# A nanobody against a DUF2185 domain-containing protein

The surface our nanobody covers is a stretch of strands and loops where methionines and leucines lie beside a cluster of aspartates, with a helical lysine and glutamate nearby. It belongs to a DUF2185 domain-containing protein from Bacillota. Every structure and outcome we will see is computed, by predicting the complex and scoring its interface, and none is measured.

Here is the target: MFGKKKVFEDLPNTMVLTTKEVIANKRGILFVSHDADDGMWQFHCGTDVDMEDAMMVALEEIIDFDPAITAIADLPLGWVAWREDITSPWKREEAN

And here is the starting nanobody: EVQLVESGGGLVQPGGSLRLSCAASGRTSDIKIMAWFRQAPGQEREFVAGIRGSTGITLYADSVRGRFTNSRDNSKNTLYLQMNSLRAEDTAVYYCAALVRLYAYSNDPENAMDYWGQGTLVTVSS

This is the structural model for those sequences.
């Protein structure tokens, strides 16, 4: 086994939510939610997204798109993370 | 366990409309996503539309976006698919499916679903 690094505990084939803006239009991920209600992860290019464009994909597709996303792999259930741009550090807080 | 029963399929002319229903029973509180898939003769089963149980957020395949609408009844146990502006290529058996466990055995949404209905045939023909 390779040495330890920050990885998602979720299996790579776990279904997660995103939008076409991220997957098809290649916009950087700026907002992540790990939802307490049902355990779902969400990955978005911001907080003002059109959910008519929502997509369900495997977690590994998100990781393939943005391999550095594992920086927030330990985000607890009920928390969100956001950043101003792809070069900014993540900020984390509990969702209310 | 979860049981899913589809209804509402039939024969319709191009440009017409149909409304499909999927009644869920059993441990329905465990359902995270309810979805519609379809399979045309000689084709692989494909995702059509879905709805997230906790939020009601809808998901659509590009081929049906703007023509099909997902919704739920007040109990959230019946999923509807309103199909408008139907085309010959929409001819398929439509399946209701439910995702209970987020940790799937496959990367494809079809293979991630835990429960399936028996299907309802939609034929679009003049």
């Amino acid at each position: 086994m390779f040495g330890k690094k920050k990885v998602f505990e979720d299996l790579p084939n776990t279904m997660v939510l995103t939008t076409k803006e991220v997957i098809a239009n290649k916009r950087g991920i700026l907002f992540v939610s790990h939802d307490a209600d049902d355990g779902m992860w969400q990955f978005h290019c911001g907080t003002d997204v059109d959910m008519e464009d929502a997509m369900m994909v495997a977690l590994e597709e998100i990781i393939d798109f943005d391999p550095a996303i594992t920086a927030i792999a330990d985000l607890p259930l009920g928390w969100v993370a956001w950043r101003e741009d792809i070069t900014s550090p993540w900020k984390r807080e509990e969702a209310n | 366990e979860v049981q899913l029963v589809e209804s509402g399929g039939g024969l319709v002319q191009p440009g017409g409309s149909l409304r499909l229903s999927c009644a869920a029973s059993g441990r329905t509180s465990d359902i995270k996503i309810m979805a519609w898939f379809r399979q045309a003769p000689g084709q692989e089963r494909e995702f059509v539309a879905g709805i997230r149980g906790s939020t009601g957020i809808t998901l659509y395949a590009d081929s049906v976006r703007g023509r099909f609408t997902n919704s739920r009844d007040n109990s959230k146990n019946t999923l509807y698919l309103q199909m408008n502006s139907l085309r010959a290529e929409d001819t398929a058996v439509y399946y209701c499916a439910a995702l209970v466990r987020l940790y799937a055995y496959s990367n494809d949404p079809e293979n991630a679903m835990d429960y399936w209905g028996q299907g309802t045939l939609v034929t679009v023909s003049s």

Numbering runs sequentially along each chain and follows no antibody scheme. Mutations are always in the nanobody, and each mutant is built on the running best and compared with it.

## 1. Tyr105→Pro

We begin in CDR3, where Tyr105 only grazes the target's Asn13. With proline here, predicted binding is about the same, so we keep the starting design. Proline grazes Asn13 too, which suggests the aromatic ring contributes little.

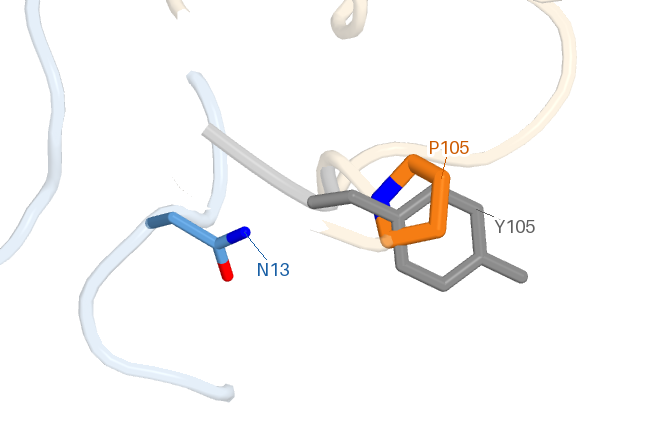
Tyr105→Pro beside Asn13, with the old side chain in gray, the new one in orange and target residues in blue. These views use one predicted model apiece and draw its polar contacts as dashes; only those that persist from model to model count as bonds in the text.

## 2. Ile33→Val

In CDR1, Ile33 rests against the target's Met40 and Met56. Shortening it to valine is expected to hurt, and we leave the mutation behind. The complex cannot be placed reliably, so we can only suppose that, in these surroundings, the missing methyl group loosens the fit.

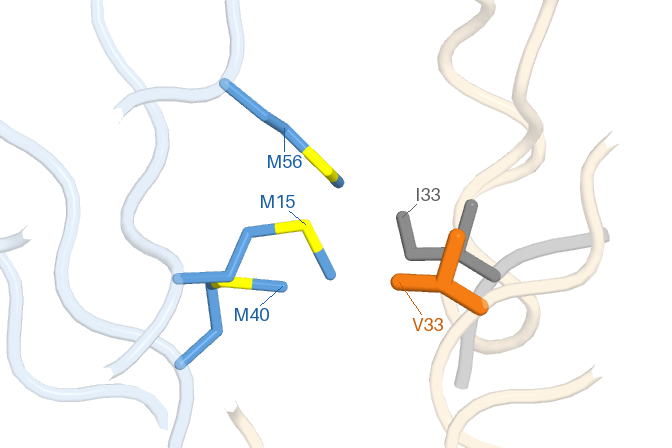
Ile33→Val, with the target's Met15, Met40 and Met56.

## 3. Ser54→Glu

Ser54, in CDR2, forms a hydrogen bond to the target's Asp38. The glutamate mutant is far inferior by the score and is dropped. No trustworthy arrangement emerges, but the chemistry suggests a cause: a small hydrogen-bond donor gives way to a negative charge beside the target's aspartates.

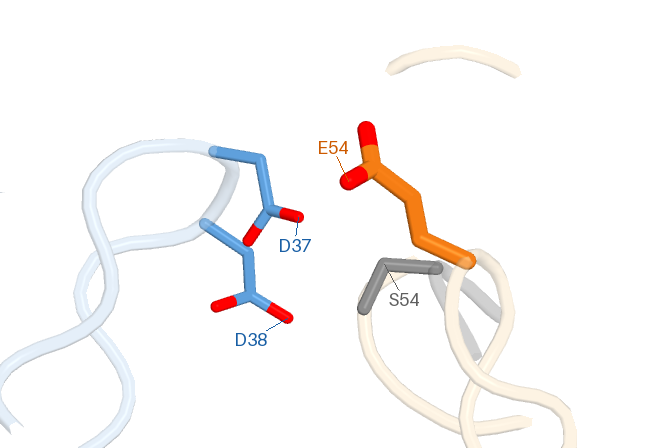
Ser54→Glu, with the target's Asp37 and Asp38.

## 4. Arg52→Ile, Ser54→Gly and Leu59→Ile

All three sit in CDR2. Arg52 makes salt bridges to the target's Asp35 and Asp38 while lying against Leu17 and Met40. Ser54 bonds to Asp38, and Leu59 covers Leu17, Ala54 and Met55.

The modelled interface deteriorates sharply, and we discard the mutant. Its docking is uncertain. Stripping the aspartates of both a positive charge and a hydroxyl is a plausible cause, though we cannot apportion the blame.

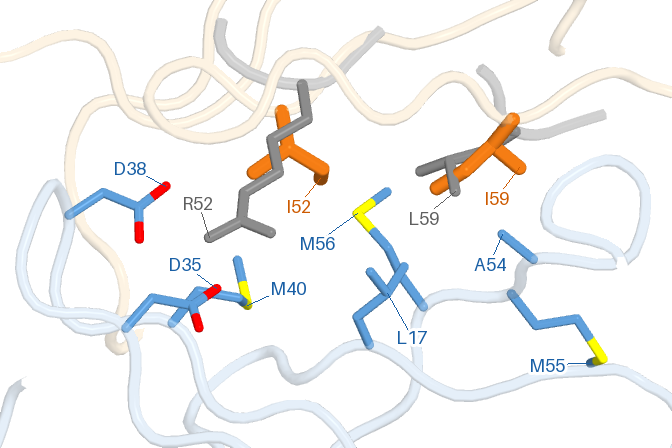
Arg52→Ile and Leu59→Ile, with target residues including Leu17, Asp35, Asp38 and Met55.

## 5. Leu102→Pro

Leu102, in CDR3, touches the target's Gly39 and Met40, and its backbone hydrogen-bonds to that of Met15. Predicted binding is weaker with proline, so leucine stays. We have no dependable model to inspect, but proline lacks an amide hydrogen and restricts the backbone, either of which could disturb the pairing with Met15.

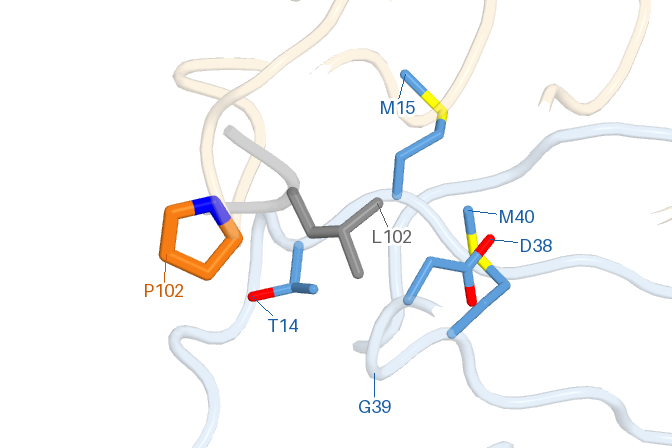
Leu102→Pro, with target residues including Met15, Gly39 and Met40.

## 6. Lys32→His

Back in CDR1, Lys32 leans on the target's Asp38. Histidine is expected to hurt badly and is not kept. The prediction settles on no clear binding position. Perhaps a long, positive side chain suits this acidic loop better than a short, mostly neutral ring.

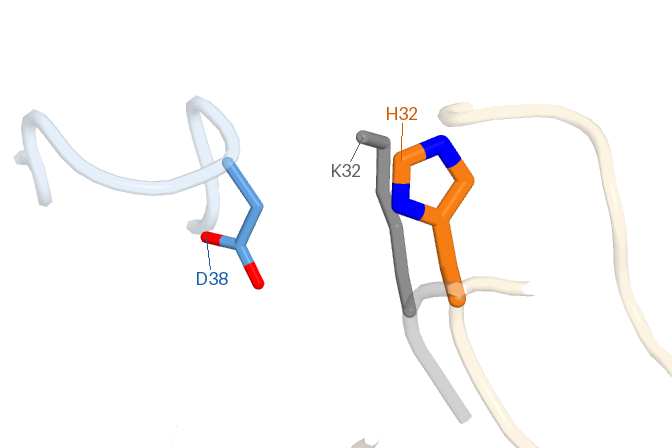
Lys32→His, with the target's Asp38.

## 7. Arg52→Lys, Leu99→Met and Ser106→Gly

Arg52 pairs with the target's Asp35 and Asp38 and touches Leu17 and Met40. In CDR3, Leu99 meets the target's Met15, and Ser106 brushes Asn13.

The modelled interface improves, and this becomes the running best. Lys52 preserves arginine's contacts, Met99 reaches Met56 as well as Met15, and Gly106 has no lasting contact. Elsewhere, the nanobody's Ile57 gains Leu17, Leu59 gains Met56 and Ala104 gains Met15, while Leu102 loses Gly39. Fuller hydrophobic coverage with the charge retained may explain the gain, but no single mutation can claim it.

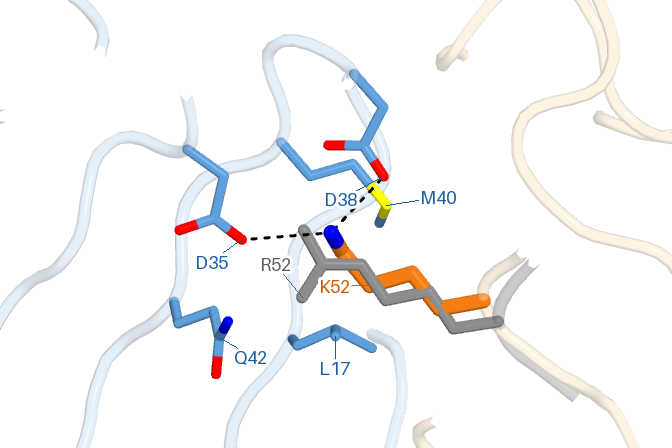
Arg52→Lys, with target residues including Leu17, Asp35, Asp38 and Met40.

## 8. Ala104→Gly

Ala104, in CDR3, touches the target's Met15 and hydrogen-bonds through its backbone to Asn13, including to that residue's own backbone. Glycine proves superior by the score, and we carry it forward.

It keeps a hydrogen bond to Asn13 but gives up the backbone-to-backbone one and the Met15 contact. Meanwhile, the nanobody's Pro109 comes against Met15. Removing the methyl group may let the loop settle differently, though the contacts alone do not explain the gain.

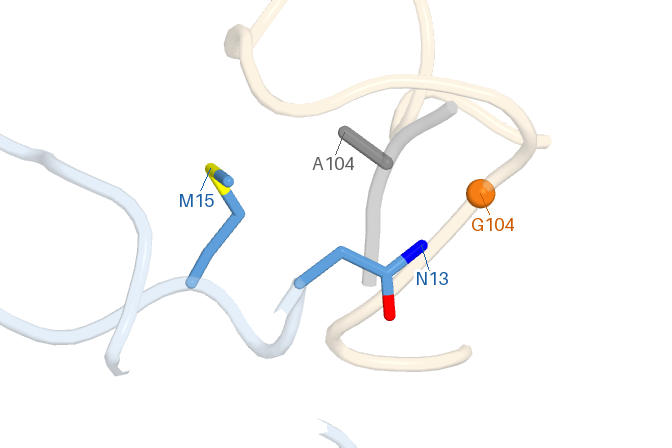
Ala104→Gly, with the target's Asn13 and Met15.

## 9. Asp108→Glu

Further along CDR3, Asp108 just skims the target's Met15. Lengthening it to glutamate leaves predicted binding essentially unchanged, and the running best stands. Glutamate has the same charge and the same faint contact, so the target probably sees little difference.

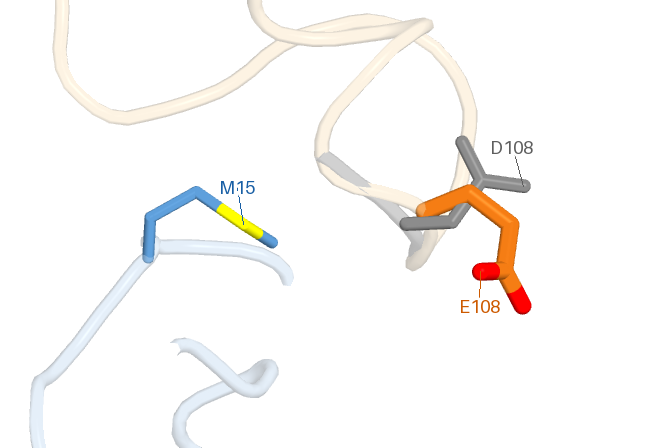
Asp108→Glu, with the target's Met15.

## 10. Lys32→Asn, Thr55→Asp and Leu102→Thr

Lys32 lies against the target's Asp38, and Thr55, in CDR2, grazes Asp37. Leu102 touches Met40 and pairs with the Met15 backbone.

Predicted binding is much weaker, and we keep none of these. Asn32 still meets Asp38, but Asp55 brings a negative charge near the target's Asp35, and Thr102 loses its hold. Lys52 loses a salt bridge to Asp37, Ile57 leaves Leu17 and Met99 leaves Met56, although Gly106 gains a backbone bond to Asn13. Repulsion and lost packing could both contribute.

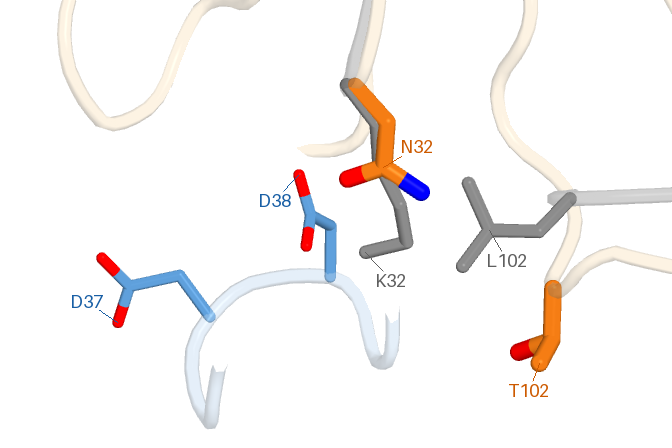
Leu102→Thr and Lys32→Asn, with the target's Asp37 and Asp38 and the old nanobody laid onto the new pose.

## 11. Thr55→Ser, Gly104→Arg and Pro109→Lys

Thr55 sits at the edge of the target's Asp37, Gly104 bonds through its backbone to Asn13, and Pro109 covers Met15 and Met56.

Together these mutations are expected to hurt greatly, so we set them aside. Ser55 behaves like threonine. Arg104 keeps the hydrogen bond and presses against Asn13 and Met15, while Lys109 retains only Met56. The nanobody's Leu102 regains Gly39, but Asn107 loses its bond to Glu60 and Ala112 loses Met15. Long, charged side chains may fit poorly among the methionines and displace CDR3.

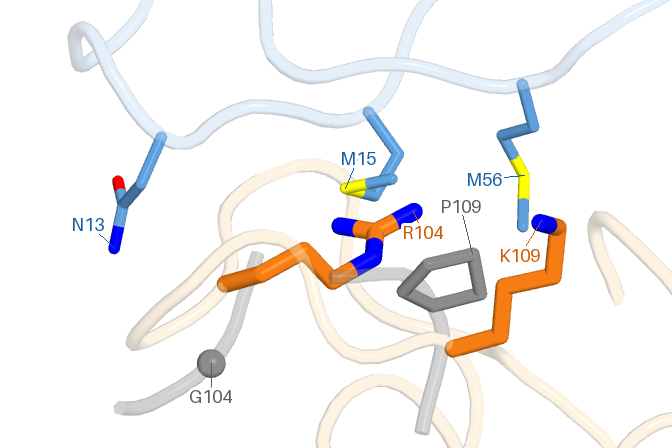
Gly104→Arg and Pro109→Lys, with the target's Asn13, Met15 and Met56.

## 12. Asn107→Ser

Asn107, in CDR3, touches the target's Ala58 and hydrogen-bonds to Glu60. Serine comes out level by the score, so asparagine remains. The bond to Glu60 survives while the Ala58 contact goes, suggesting that the latter is dispensable.

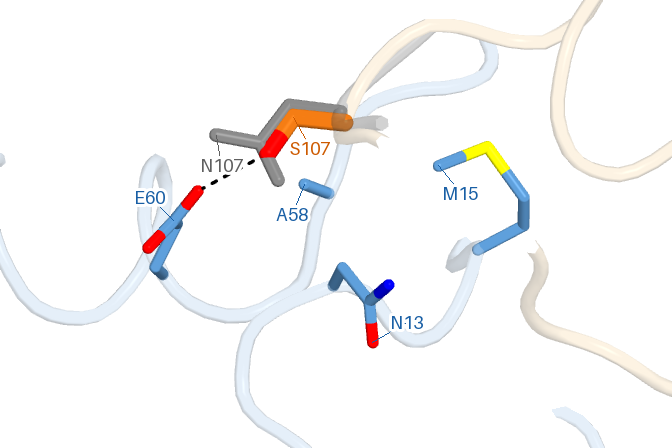
Asn107→Ser, with the target's Asn13, Met15, Ala58 and Glu60.

## 13. Gly53→Ala

Gly53 lies in CDR2 and has no consistent contact with the target. Adding a methyl group is expected to help, and this mutant becomes the running best. Alanine makes no steady contact either, and Ile57 loses the target's Leu17, so the contacts offer no explanation. One possibility is that alanine steadies the loop between Lys52 and Ser54.

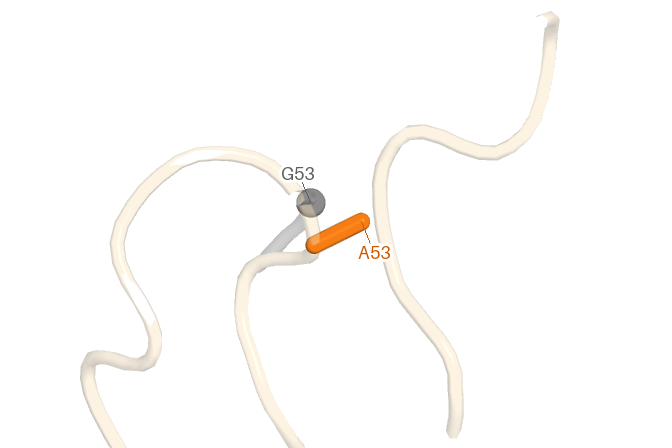
Gly53→Ala, with no target residue close enough to draw.

## 14. Lys32→Val, Leu59→Val and Tyr103→Asn

Lys32 meets the target's Asp38, and Leu59 spans Leu17, Ala54, Met55 and Met56. Tyr103, in CDR3, lies over Leu11 and Asn13.

The modelled interface deteriorates, and the running best is unchanged. Val32 still touches Asp38, but Val59 falls short of Leu17, and Asn103 only skims Asn13, Thr14 and Met15. Leu102 loses its backbone bond, and Ile33 and Met99 lose Met56. New contacts from the nanobody's Phe47, Ile57 and Gly106 apparently cannot compensate. The smaller side chains may cover too little, though we cannot tell which matters most.

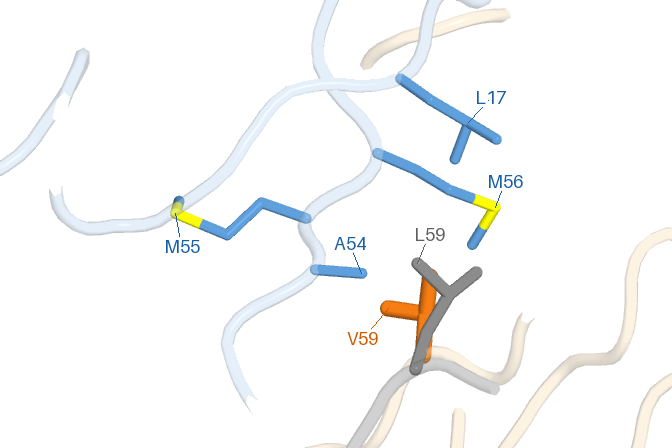
Leu59→Val, with the target's Leu17, Ala54, Met55 and Met56.

## 15. Pro109→Ile

Pro109 rests on the target's Met15 and Met56. With isoleucine, the modelled interface holds about steady, and we stay with proline. Ile109 touches only Met56. Ile57 regains Leu17, while Met99 loses Met56 and Leu102 loses Thr14. This looks like a roughly even exchange of contacts.

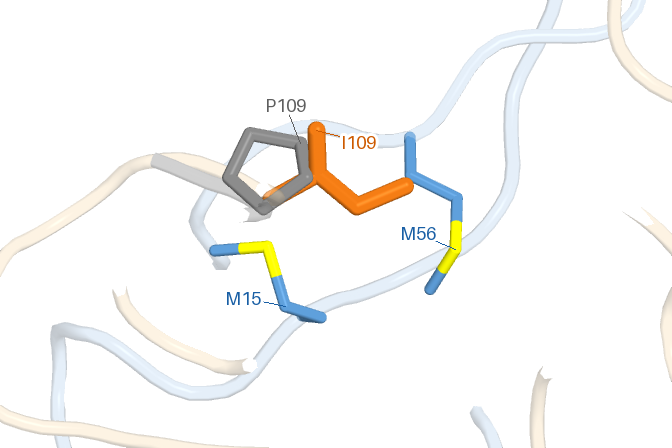
Pro109→Ile, with the target's Met15 and Met56.

## 16. Ile33→Val, Asp108→Glu and Pro109→Ile

Ile33 touches the target's Met40 and Met56, Asp108 grazes Met15, and Pro109 lies against Met15 and Met56.

Predicted binding is stronger, and all three go into the running best. Val33 keeps only Met56, Glu108 still grazes Met15, and Ile109 now reaches both Met15 and Met56. The other shifts match those in mutant 15.

Notice that none of these mutations helped alone, and valine hurt in the starting design. Perhaps the smaller residue at 33 and the larger one at 109 complement each other around Met56. The background has also changed since valine and glutamate were tried singly, so this remains an inference.

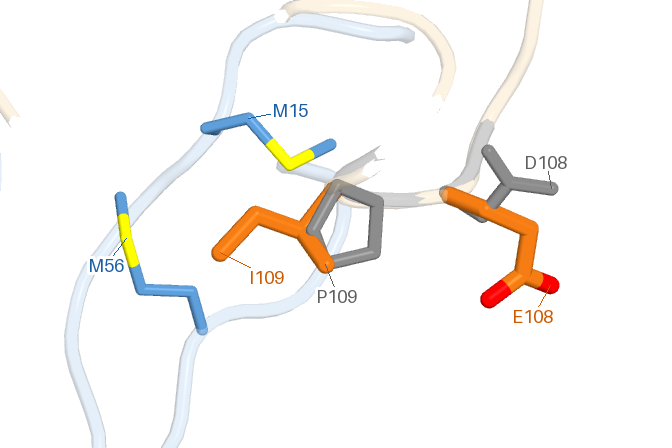
Pro109→Ile and Asp108→Glu, with the target's Met15 and Met56.

## 17. Thr58→Met

Thr58, in CDR2, lightly brushes the target's Met51 and Ala54. Methionine is expected to make little difference, and we do not adopt it. Its contacts are just as faint, although Met99 regains Met56. The position seems too peripheral for a longer side chain to matter.

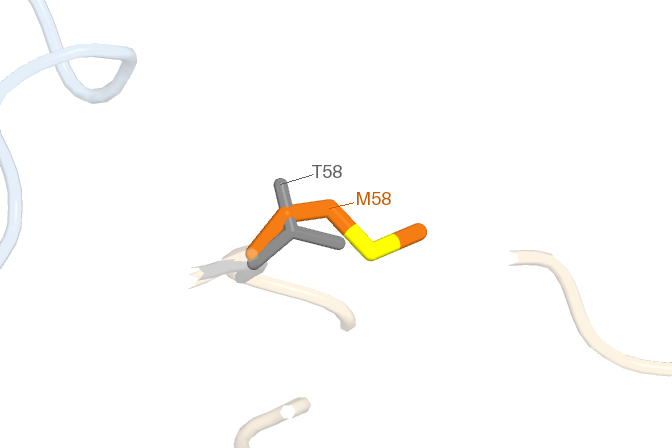
Thr58→Met, with no target residue near enough to be shown.

## What this target wants from a binder

The best design overall is mutant 16, which is far superior to the start by the score and has a confidently predicted interface. It carries Ile33→Val, Arg52→Lys, Gly53→Ala, Leu99→Met, Ala104→Gly, Ser106→Gly, Asp108→Glu and Pro109→Ile.

Here is its sequence: EVQLVESGGGLVQPGGSLRLSCAASGRTSDIKVMAWFRQAPGQEREFVAGIKASTGITLYADSVRGRFTNSRDNSKNTLYLQMNSLRAEDTAVYYCAAMVRLYGYGNEIENAMDYWGQGTLVTVSS

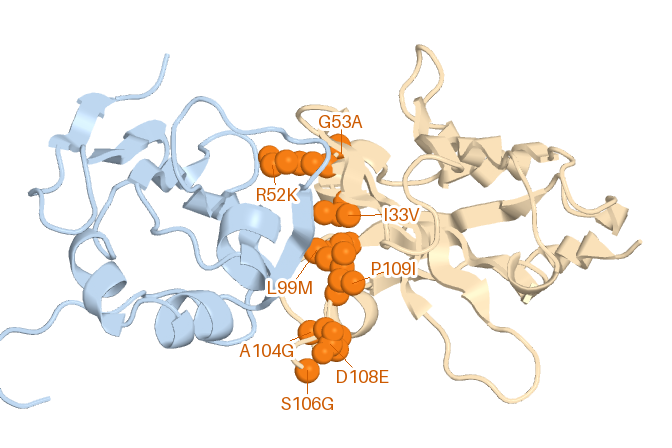
The final complex, with the target in pale blue, the nanobody in pale orange and side chains that differ from the start as orange spheres.

At the target's Asp35, Asp37 and Asp38, the predictions favor positive charges and hydrogen-bond donors. The nanobody's Lys52 forms salt bridges with this cluster, supported by Ser54 and Lys32, with alanine preferred to glycine at 53.

Over the target's Met15, Leu17, Met40, Met55 and Met56, they favor hydrophobic side chains whose sizes fit together: Val33, Ile57, Leu59, Met99, Leu102 and Ile109. Along CDR3, they favor designs that keep the Leu102 backbone paired with Met15, Tyr103 over Leu11, glycine at 104 beside Asn13, and a small donor at 107 for Glu60. The framework's Asp62 adds a salt bridge to the target's Lys20, though its worth is untested. Nanobody positions 58, 105 and 108 tolerate the single mutations tried.

The predictions argue against acidic residues facing the aspartates, replacing Lys32, and proline at 102. More tentatively, because the evidence comes from combined mutations, they disfavor removing the charge at 52, shrinking Leu59 or Tyr103, and placing long, charged side chains among the methionines.